# Side-chain swaps in a minibinder against a fungal kinase-like protein

The target is a kinase-like protein from Gigaspora margarita.

Target sequence: METFSTRVTNYHMHNCIDFDKIIEINSGGSGVIYKYECKCCKITKVLKCLRDGTQIQNFNSEVEILRIVQGHPNIITFYGVTEDPSNGHYFMILQYVDKDLRDYLKENFKNLQFVDKFRMAEEIAQGLWFLHTKNIVHGDLNSKNILVYNSQIKIIDFGMSKQINKVSTPLCSEIKGMPAYIDPQCFKDLKYDKKSDIFSLGVILWEVSGGQPPFKLLTSPAIFWNMQVLNEFREIPAENTPLQYIKLYKNCWDKDPSIRPEMSLIIKTLNELKNSSIFNV

Starting binder sequence: DLTEEFMDLLWRAYVAISKQPKKKKRYRKYVGKIAAKYDKSPPEERKKWLKKMQEFVEELEKKN

This is the structural model for those sequences.
């Protein structure tokens, strides 16, 4: 059995953590999130532990994806892995960011201009396109899995991610999350792919322009169930949203995956919108 | 959170029902009724509907 510490590329990280002083900041289905101050560099970092300690294969899978996707400004920074010597729990070490996109929009939306919204939308699309060039499907893209650090977008949470080098693999038994972001084709075929991520992006683009989460009503099991079965409801455009942007995200969330645009067209369109909003201020 | 657990069960139900094509429509209707009762119930009664959904989902997963 290989030891956890021999798999870590940065030996200094084992000595930089005081496990008696780590602070739990979130707990959910994907795992438990702690923050700590690194002794070596004094920077606050995140420790992510999977909830079920018997799932080392899931941990290793997420770590493998994280290593592949490093080196892009719109992807969360991954520092490595560590183990708490007192209990044997394994942790991913990640960049700390205290604000997700949903909270950022709630707090800042009234002060955002369209150039800001289009820039954020473009950064999200750039991060997603980077994943797709690596043949990685995110699998759980939503506004709570996007962080905002100094106004810069960071995509997080690769626990549902898959590298799709040869054959698409059904993941429906493992799909969790917010139903508004889930490609309706996944409910029919029990499969998802890059076009499924593009559907989720479409919902996020709508959310950025409107400042409200989809179905602010997502606390209702009955509404959730009807949406999944009927696959018919789409959110309406926010007031004063440019028509080109509306058309873009409606194409992204088309129920027919073949209508959904390629990432290159999405990014080109968002860049054009961003540049046009500068001229029309 | 009790509602988060219920949402997870609905997701599991959806997947499990998809593997039962002959009974799909009937099972979807049944799940919808339990979800509606959960929504209308005060918090102390919601555990009842959660348990009922959990039993249904687990039984259906065994048949698959």
């Amino acid at each position: 059995m290989e030891t956890f510490s021999t798999r870590v590329t940065n030996y200094h990280m084992h000595n930089c953590i005081d496990f008696d002083k780590i602070i739990e900041i979130n707990s959910g289905g994907s795992g438990v999130i702690y923050k700590y101050e690194c002794k070596c560099c004094k920077i606050t970092k995140v420790l992510k532990c999977l909830r079920d300690g018997t799932q080392i294969q899931n941990f290793n899978s997420e770590v493998e994806i994280l290593r592949i996707v490093q080196g892009h400004p719109n992807i969360i920074t991954f520092y490595g892995v560590t183990e708490d010597p007192s209990n044997g729990h394994y942790f991913m070490i990640l960049q700390y960011v205290d604000k997700d996109l949903r909270d950022y929009l709630k707090e800042n939306f009234k002060n955002l201009q369209f150039v800001d919204k289009f820039r954020m939308a473009e950064e999200i699309a750039q991060g997603l396109w980077f994943l797709h060039t690596k043949n990685i499907v995110h699998g759980d893209l939503n506004s709570k899995n996007i962080l905002v650090y100094n106004s810069q977008i960071k995509i997080i949470d690769f626990g549902m991610s898959k590298q799709i080098n040869k054959v698409s693999t059904p993941l429906c038994s493992e799909i969790k999350g917010m139903p508004a972001y889930i490609d309706p084709q996944c409910f029919k075929d029990l499969k998802y792919d890059k076009k499924s991520d593009i559907f989720s992006l479409g919902v996020i683009l709508w959310e950025v322009s409107g400042g409200q989460p989809p179905f602010k009503l997502l606390t209702s099991p009955a509404i959730f169930w009807n949406m999944q079965v009927l696959n018919e409801f789409r959110e309406i455009p926010a007031e004063n949203t440019p028509l080109q942007y509306i058309k873009l995200y409606k194409n992204c969330w088309d129920k027919d995956p073949s209508i959904r645009p390629e990432m290159s067209l999405i990014i080109k369109t968002l860049n054009e919108l961003k540049n046009s909003s500068i001229f029309n201020v | 959170d009790l509602t988060e657990e219920f949402m997870d069960l609905l997701w599991r139900a959806y997947v499990a029902i998809s593997k039962q094509p002959k009974k799909k429509k009937r099972y979807r209707k049944y799940v919808g009724k339990i979800a509606a009762k959960y929504d209308k119930s005060p918090p102390e009664e919601r555990k009842k509907w959660l348990k009922k959904m959990q039993e249904f989902v687990e039984e259906l997963e065994k048949k698959n």

All structures and binding effects described here are predicted by computation, not measured in a laboratory.

## 1. Y38→F

The mutant Y38→F ranks about level with the starting design, which remains the current lead. In the binder's second helix, either ring rests against the target's P221. Phenylalanine is tyrosine without its hydroxyl, so that group appears to add little here.

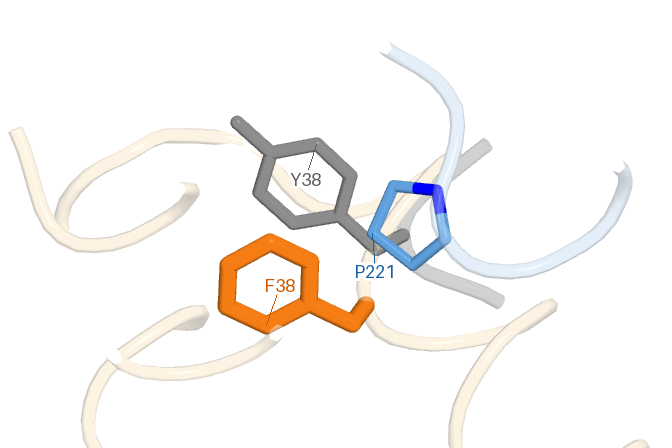
Y38→F beside target P221, with the old side chain in gray, the new one in orange and the target in blue. Each close-up shows one of several predicted models, with close polar atoms joined by dashes; the text counts only contacts that most of the models share.

## 2. T3→V + Y14→L + K23→D + R28→Q

Together, T3→V + Y14→L + K23→D + R28→Q are predicted to strengthen binding greatly, and this mutant becomes the current lead. In the binder's first helix, position 3 moves from target P221 to T219, while L14 keeps the tyrosine's contacts with target F187 and W225 and adds Q228.

In the second helix, Q28 retains a backbone hydrogen bond to target W225 and contact with V229, but not the arginine's packing against W225. Binder A35 leaves target A222, and loop position 23 has no lasting contact before or after. A better nonpolar fit along the first helix is plausible, though this mutant alone cannot apportion the credit.

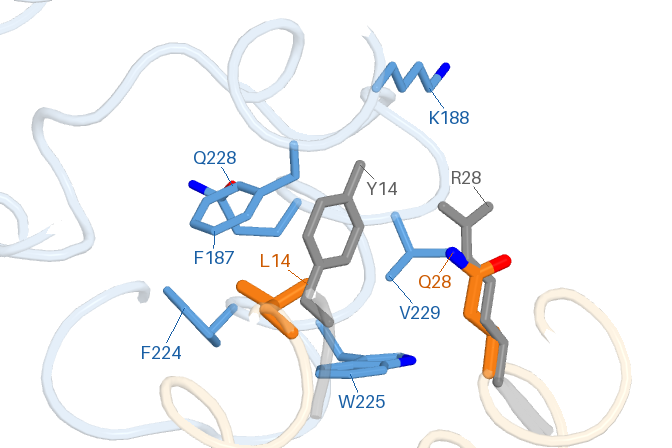
Y14→L + R28→Q with target F187, W225, Q228 and V229.

## 3. F6→R + K19→A

The pair F6→R + K19→A ranks lower than the current lead and is dropped. Binder F6 lies against target P221, whereas arginine only grazes T219 and P221. Alanine at 19 gives up a faint contact with target S173. Elsewhere, binder M7 gains target T219 and binder W11 loses I175. A charged side chain is probably a poor cover for the nonpolar proline ring, but either swap could contribute.

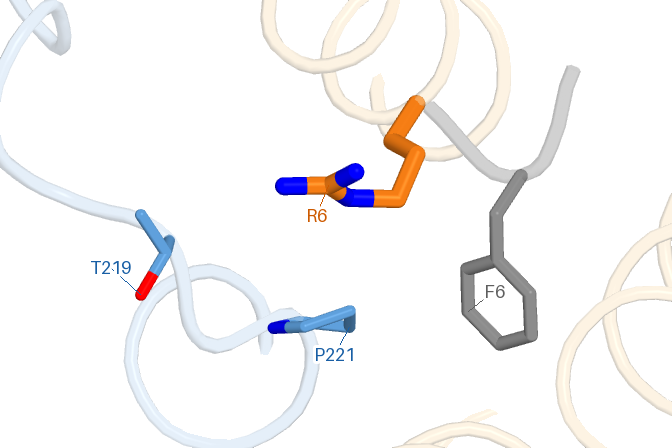
F6→R near target T219 and P221.

## 4. V3→T

Restoring threonine with V3→T is predicted to weaken binding sharply, so valine stays. Position 3 returns from target T219 to P221, while binder V15 and A35 pick up target F187 and A222, respectively. The two side chains are similar in shape, with a hydroxyl in threonine where valine has a methyl. The site therefore seems to prefer a nonpolar group, and the added contacts do not compensate.

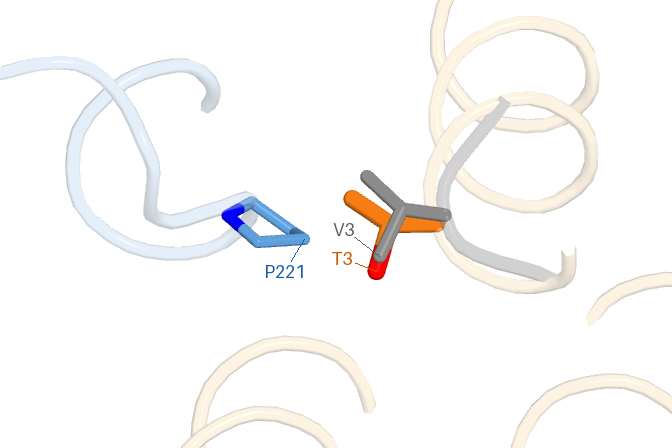
V3→T beside target P221, with the old binder laid onto the new pose.

## 5. V3→L + L14→I + A36→E + D39→Y

The mutant V3→L + L14→I + A36→E + D39→Y ranks far lower and is discarded. It cannot be placed reliably on the target, so its contacts offer no explanation. In the current lead, binder D39 hydrogen-bonds to target S220 and the backbone of A222, an arrangement that a bulky tyrosine is unlikely to reproduce. Reshaping positions 3 and 14, or adding a charge near target A222, may also matter.

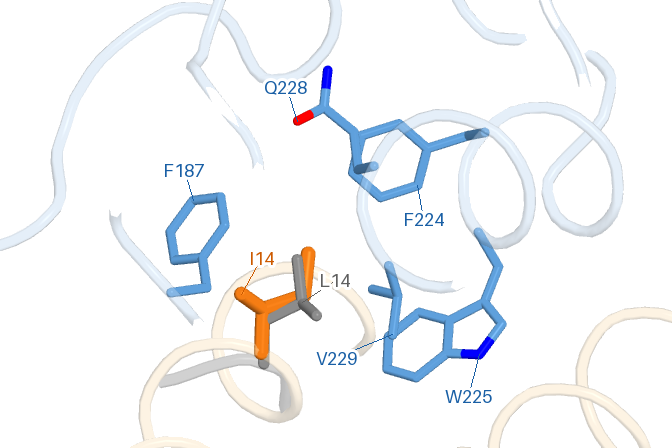
L14→I among target F187, F224, W225, Q228 and V229.

## 6. A35→V

A35→V is predicted to weaken binding, and the current lead keeps alanine. This second-helix residue touches target P221, and valine extends the contact to A222 and W225. Binder V15 and S18 also gain target F187. However, binder I17 loses target W225, and the hydrogen bonds from binder Q28 to W225 and from D39 to target S220 disappear. The extra bulk seems to nudge the helix out of register.

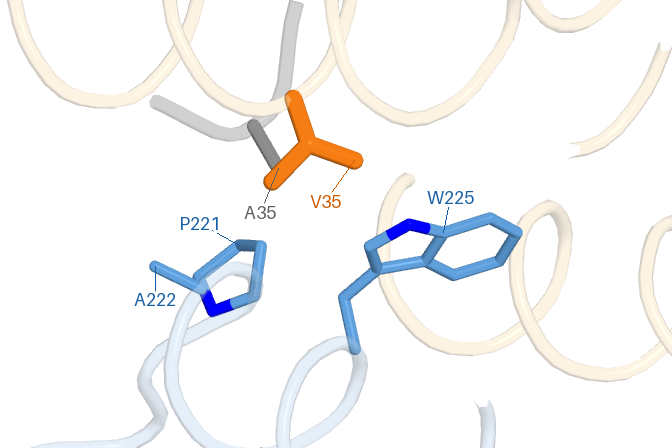
A35→V with target P221, A222 and W225.

## 7. F6→W + K19→S + Y38→R + D39→I

With F6→W + K19→S + Y38→R + D39→I, the design ranks far lower, and none of the swaps is kept. Its position on the target is too uncertain to assign contacts. Isoleucine cannot make the side-chain hydrogen bonds of binder D39, and the rings at 6 and 38 that cover target P221 are both replaced. Any of these changes might be responsible.

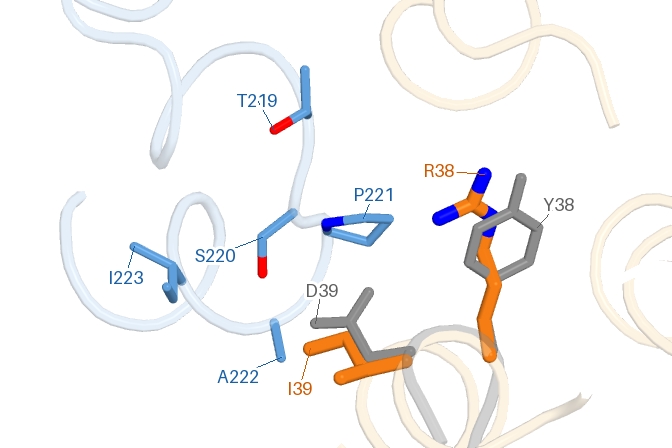
D39→I + Y38→R near target S220, P221 and A222, with the mutant laid onto the earlier design's pose.

## 8. F6→M + S18→A

The pair F6→M + S18→A ranks higher and becomes the current lead. Methionine meets target P221 as phenylalanine does, and position 18 still only brushes target F187 and L190, so the contacts do not explain the gain. Flexible methionine may fit the proline better, or alanine may stabilize the first helix, since it favors helical structure more than serine does.

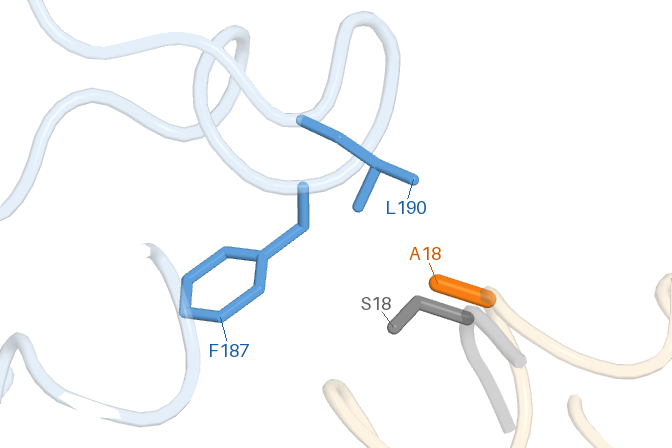
S18→A near target F187 and L190.

## 9. M6→F + A13→N

Predicted binding weakens greatly with M6→F + A13→N, leaving the current lead in place. Position 6 still touches target P221, and position 13 still touches target W225. Asparagine is a poor helix former and puts a polar amide beside the tryptophan, which could be costly. Its effect cannot be separated from the return to phenylalanine.

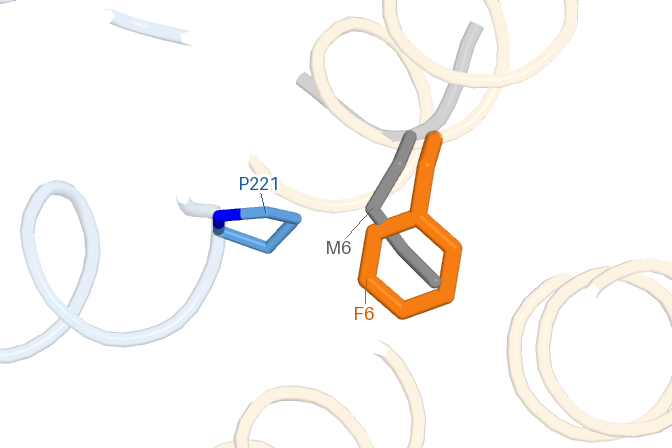
M6→F beside target P221.

## 10. W11→M

The single swap W11→M ranks far higher and is carried forward. In the outgoing lead, this first-helix tryptophan hydrogen-bonds to the backbone of target I175 and contacts I175, K176, I182 and F187. Methionine keeps F187 and reaches target P179 and F224 instead.

Its neighbors gain too: binder M7 meets target P179, and binder V15 meets target I175 and L190. A slimmer, flexible side chain apparently lets the helix settle against this hydrophobic surface, outweighing the lost hydrogen bond.

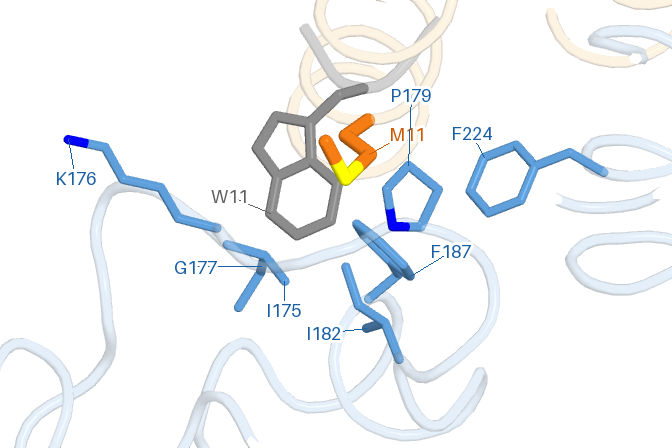
W11→M among target I175, K176, P179, I182, F187 and F224.

## 11. M6→H + A13→S + L14→V + D39→E

The combination M6→H + A13→S + L14→V + D39→E ranks far lower and is set aside. Histidine stays on target P221, but binder S13 loses target W225 and V14 loses target Q228. Binder E39 preserves the hydrogen bonds to target S220 and A222 without aspartate's close packing. Added polarity and a looser fit may both count against this mutant.

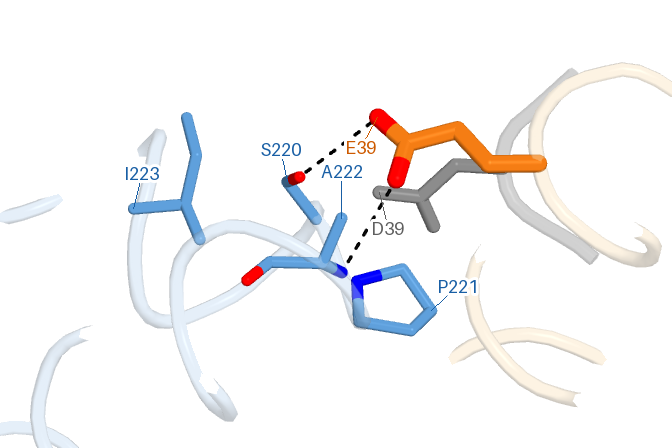
D39→E with target S220, P221, A222 and I223.

## 12. M7→Q + L10→Q + L14→V + Q28→H

M7→Q + L10→Q + L14→V + Q28→H is predicted to weaken binding greatly, so the current lead stands. Binder M7 spans target P179, L218 through P221, and F224; glutamine trades all this for a hydrogen bond to the backbone of target L217. Binder Q10 keeps leucine's partners and adds a hydrogen bond to the backbone of target P221, while H28 keeps the backbone bond to target W225.

Binder V14 again misses target Q228, and binder M11, A13 and V15 lose packing as well. The new hydrogen bonds probably fail to repay the cost of burying amides on a nonpolar surface, though the other swaps cloud that reading.

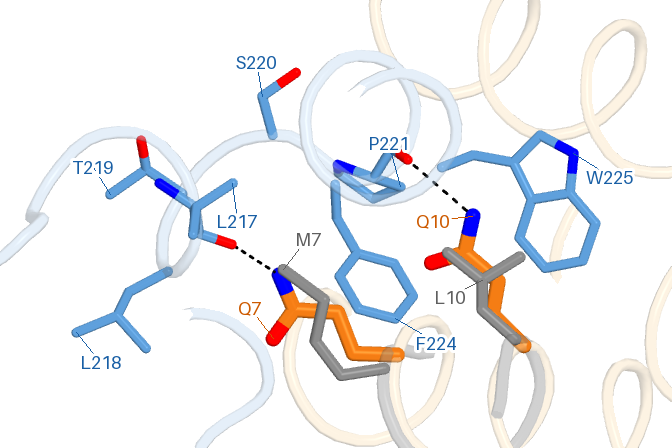
M7→Q + L10→Q near target L217, P221, F224 and W225.

## 13. L14→V

On its own, L14→V ranks far lower, and leucine is retained. Valine keeps target F187 and W225 and exchanges Q228 for I175 and V229. Despite some gains elsewhere, binder M11 loses target P179 and F187, and binder V15 also leaves F187. The shorter, β-branched side chain seems to unseat its neighbors. This swap could thus account for much of the decline in mutants 11 and 12.

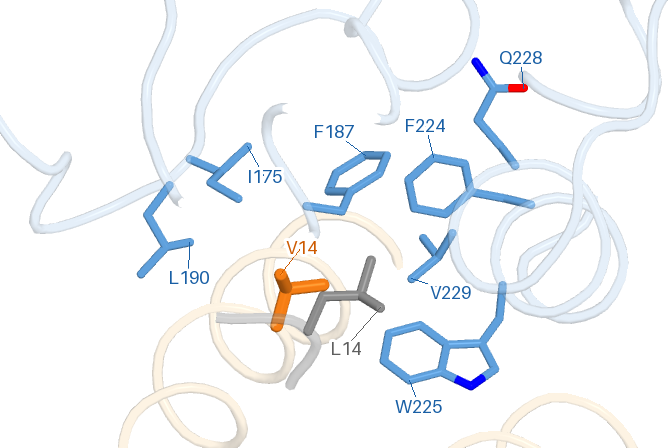
L14→V among target I175, F187, W225, Q228 and V229.

## 14. M7→H + Q28→Y + V31→Y + A35→W

A much lower rank follows from M7→H + Q28→Y + V31→Y + A35→W, and the mutant is dropped. Histidine keeps target P179 and hydrogen-bonds to the backbone of L218, but lacks methionine's broad coverage. The new second-helix rings all touch target W225, while binder V3 loses target T219 and M11 loses target P179 and F224. Bulk on one helix may displace the other, although the histidine could be equally responsible.

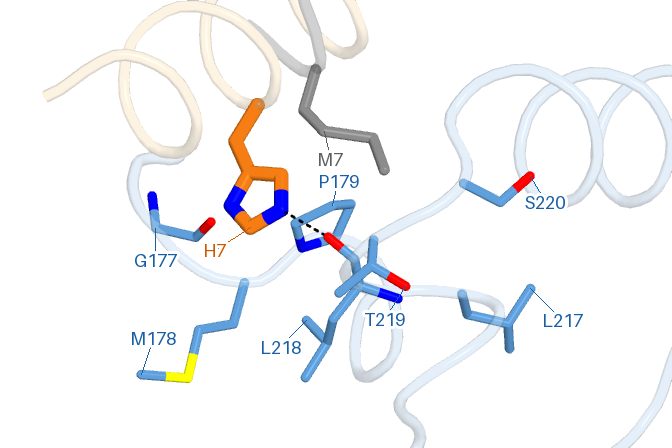
M7→H near target P179, L218, T219 and S220.

## 15. M6→F + M7→F + V15→I + Q28→I

The swaps M6→F + M7→F + V15→I + Q28→I are predicted to weaken binding sharply and are not kept. Binder F6 still meets target P221, but F7 loses target L218 and T219. Binder I15 leaves target F187 and L190 for E174, keeping I175, and binder I28 loses target V229. Every new side chain is nonpolar, which suggests that shape matters as well as hydrophobicity.

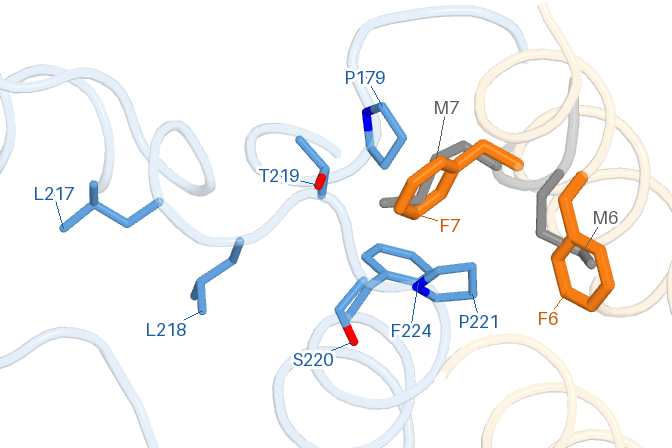
M7→F + M6→F with target P179, L218, T219, P221 and F224.

## 16. V3→H + L14→M + V31→Y + Y38→H

The mutant V3→H + L14→M + V31→Y + Y38→H ranks far lower, leaving the current lead unchanged. Positions 14, 31 and 38 keep their target partners, whereas binder H3 leaves target T219 and only skims F215 and L218. That echoes the sensitivity of position 3 in mutant 4, but the other swaps may also fit less well.

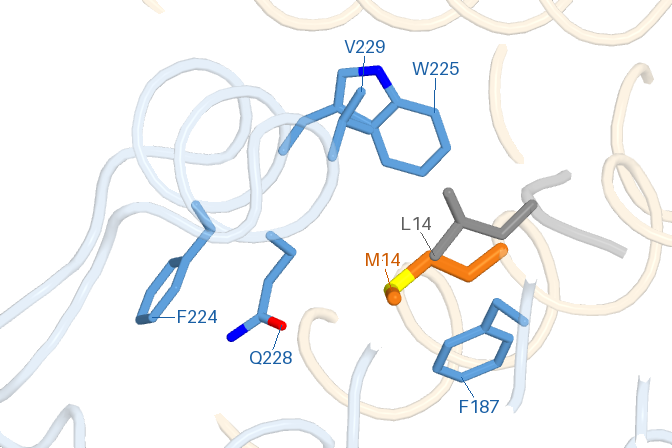
L14→M among target F187, F224, W225, Q228 and V229.

## The resulting design and the target's preferences

The best design overall is mutant 10, which ranks far higher than the start and carries T3→V + F6→M + W11→M + Y14→L + S18→A + K23→D + R28→Q. Its interface is predicted with confidence.

Final binder sequence: DLVEEMMDLLMRALVAIAKQPKDKKRYQKYVGKIAAKYDKSPPEERKKWLKKMQEFVEELEKKN

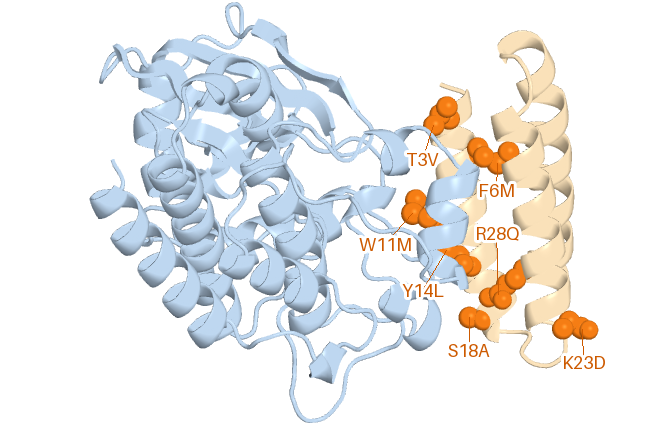
The whole final complex, with the target in pale blue, the binder in pale orange and the side chains that differ from the start as orange spheres.

The predictions favor a first helix with a nonpolar, largely aliphatic face. Single swaps support valine at 3 against target T219, methionine at 11 against P179, F187 and F224, and leucine at 14 against F187, W225 and Q228. Binder M6, M7, L10, A13 and V15 extend this face, although the evidence for them comes from combined swaps.

On the second helix, the favored pattern is a small residue at 35, tyrosine or phenylalanine at 38 over target P221, and aspartate at 39 hydrogen-bonded to target S220 and A222. Binder Q28 and V31 lie against target W225.

The predictions argue against threonine at 3, tryptophan at 11, valine at 14 and extra bulk at 35, and less directly against polar groups on the hydrophobic face or replacing binder D39. They favor side chains that fit while leaving their neighbors seated, even over those that add a contact or a hydrogen bond of their own.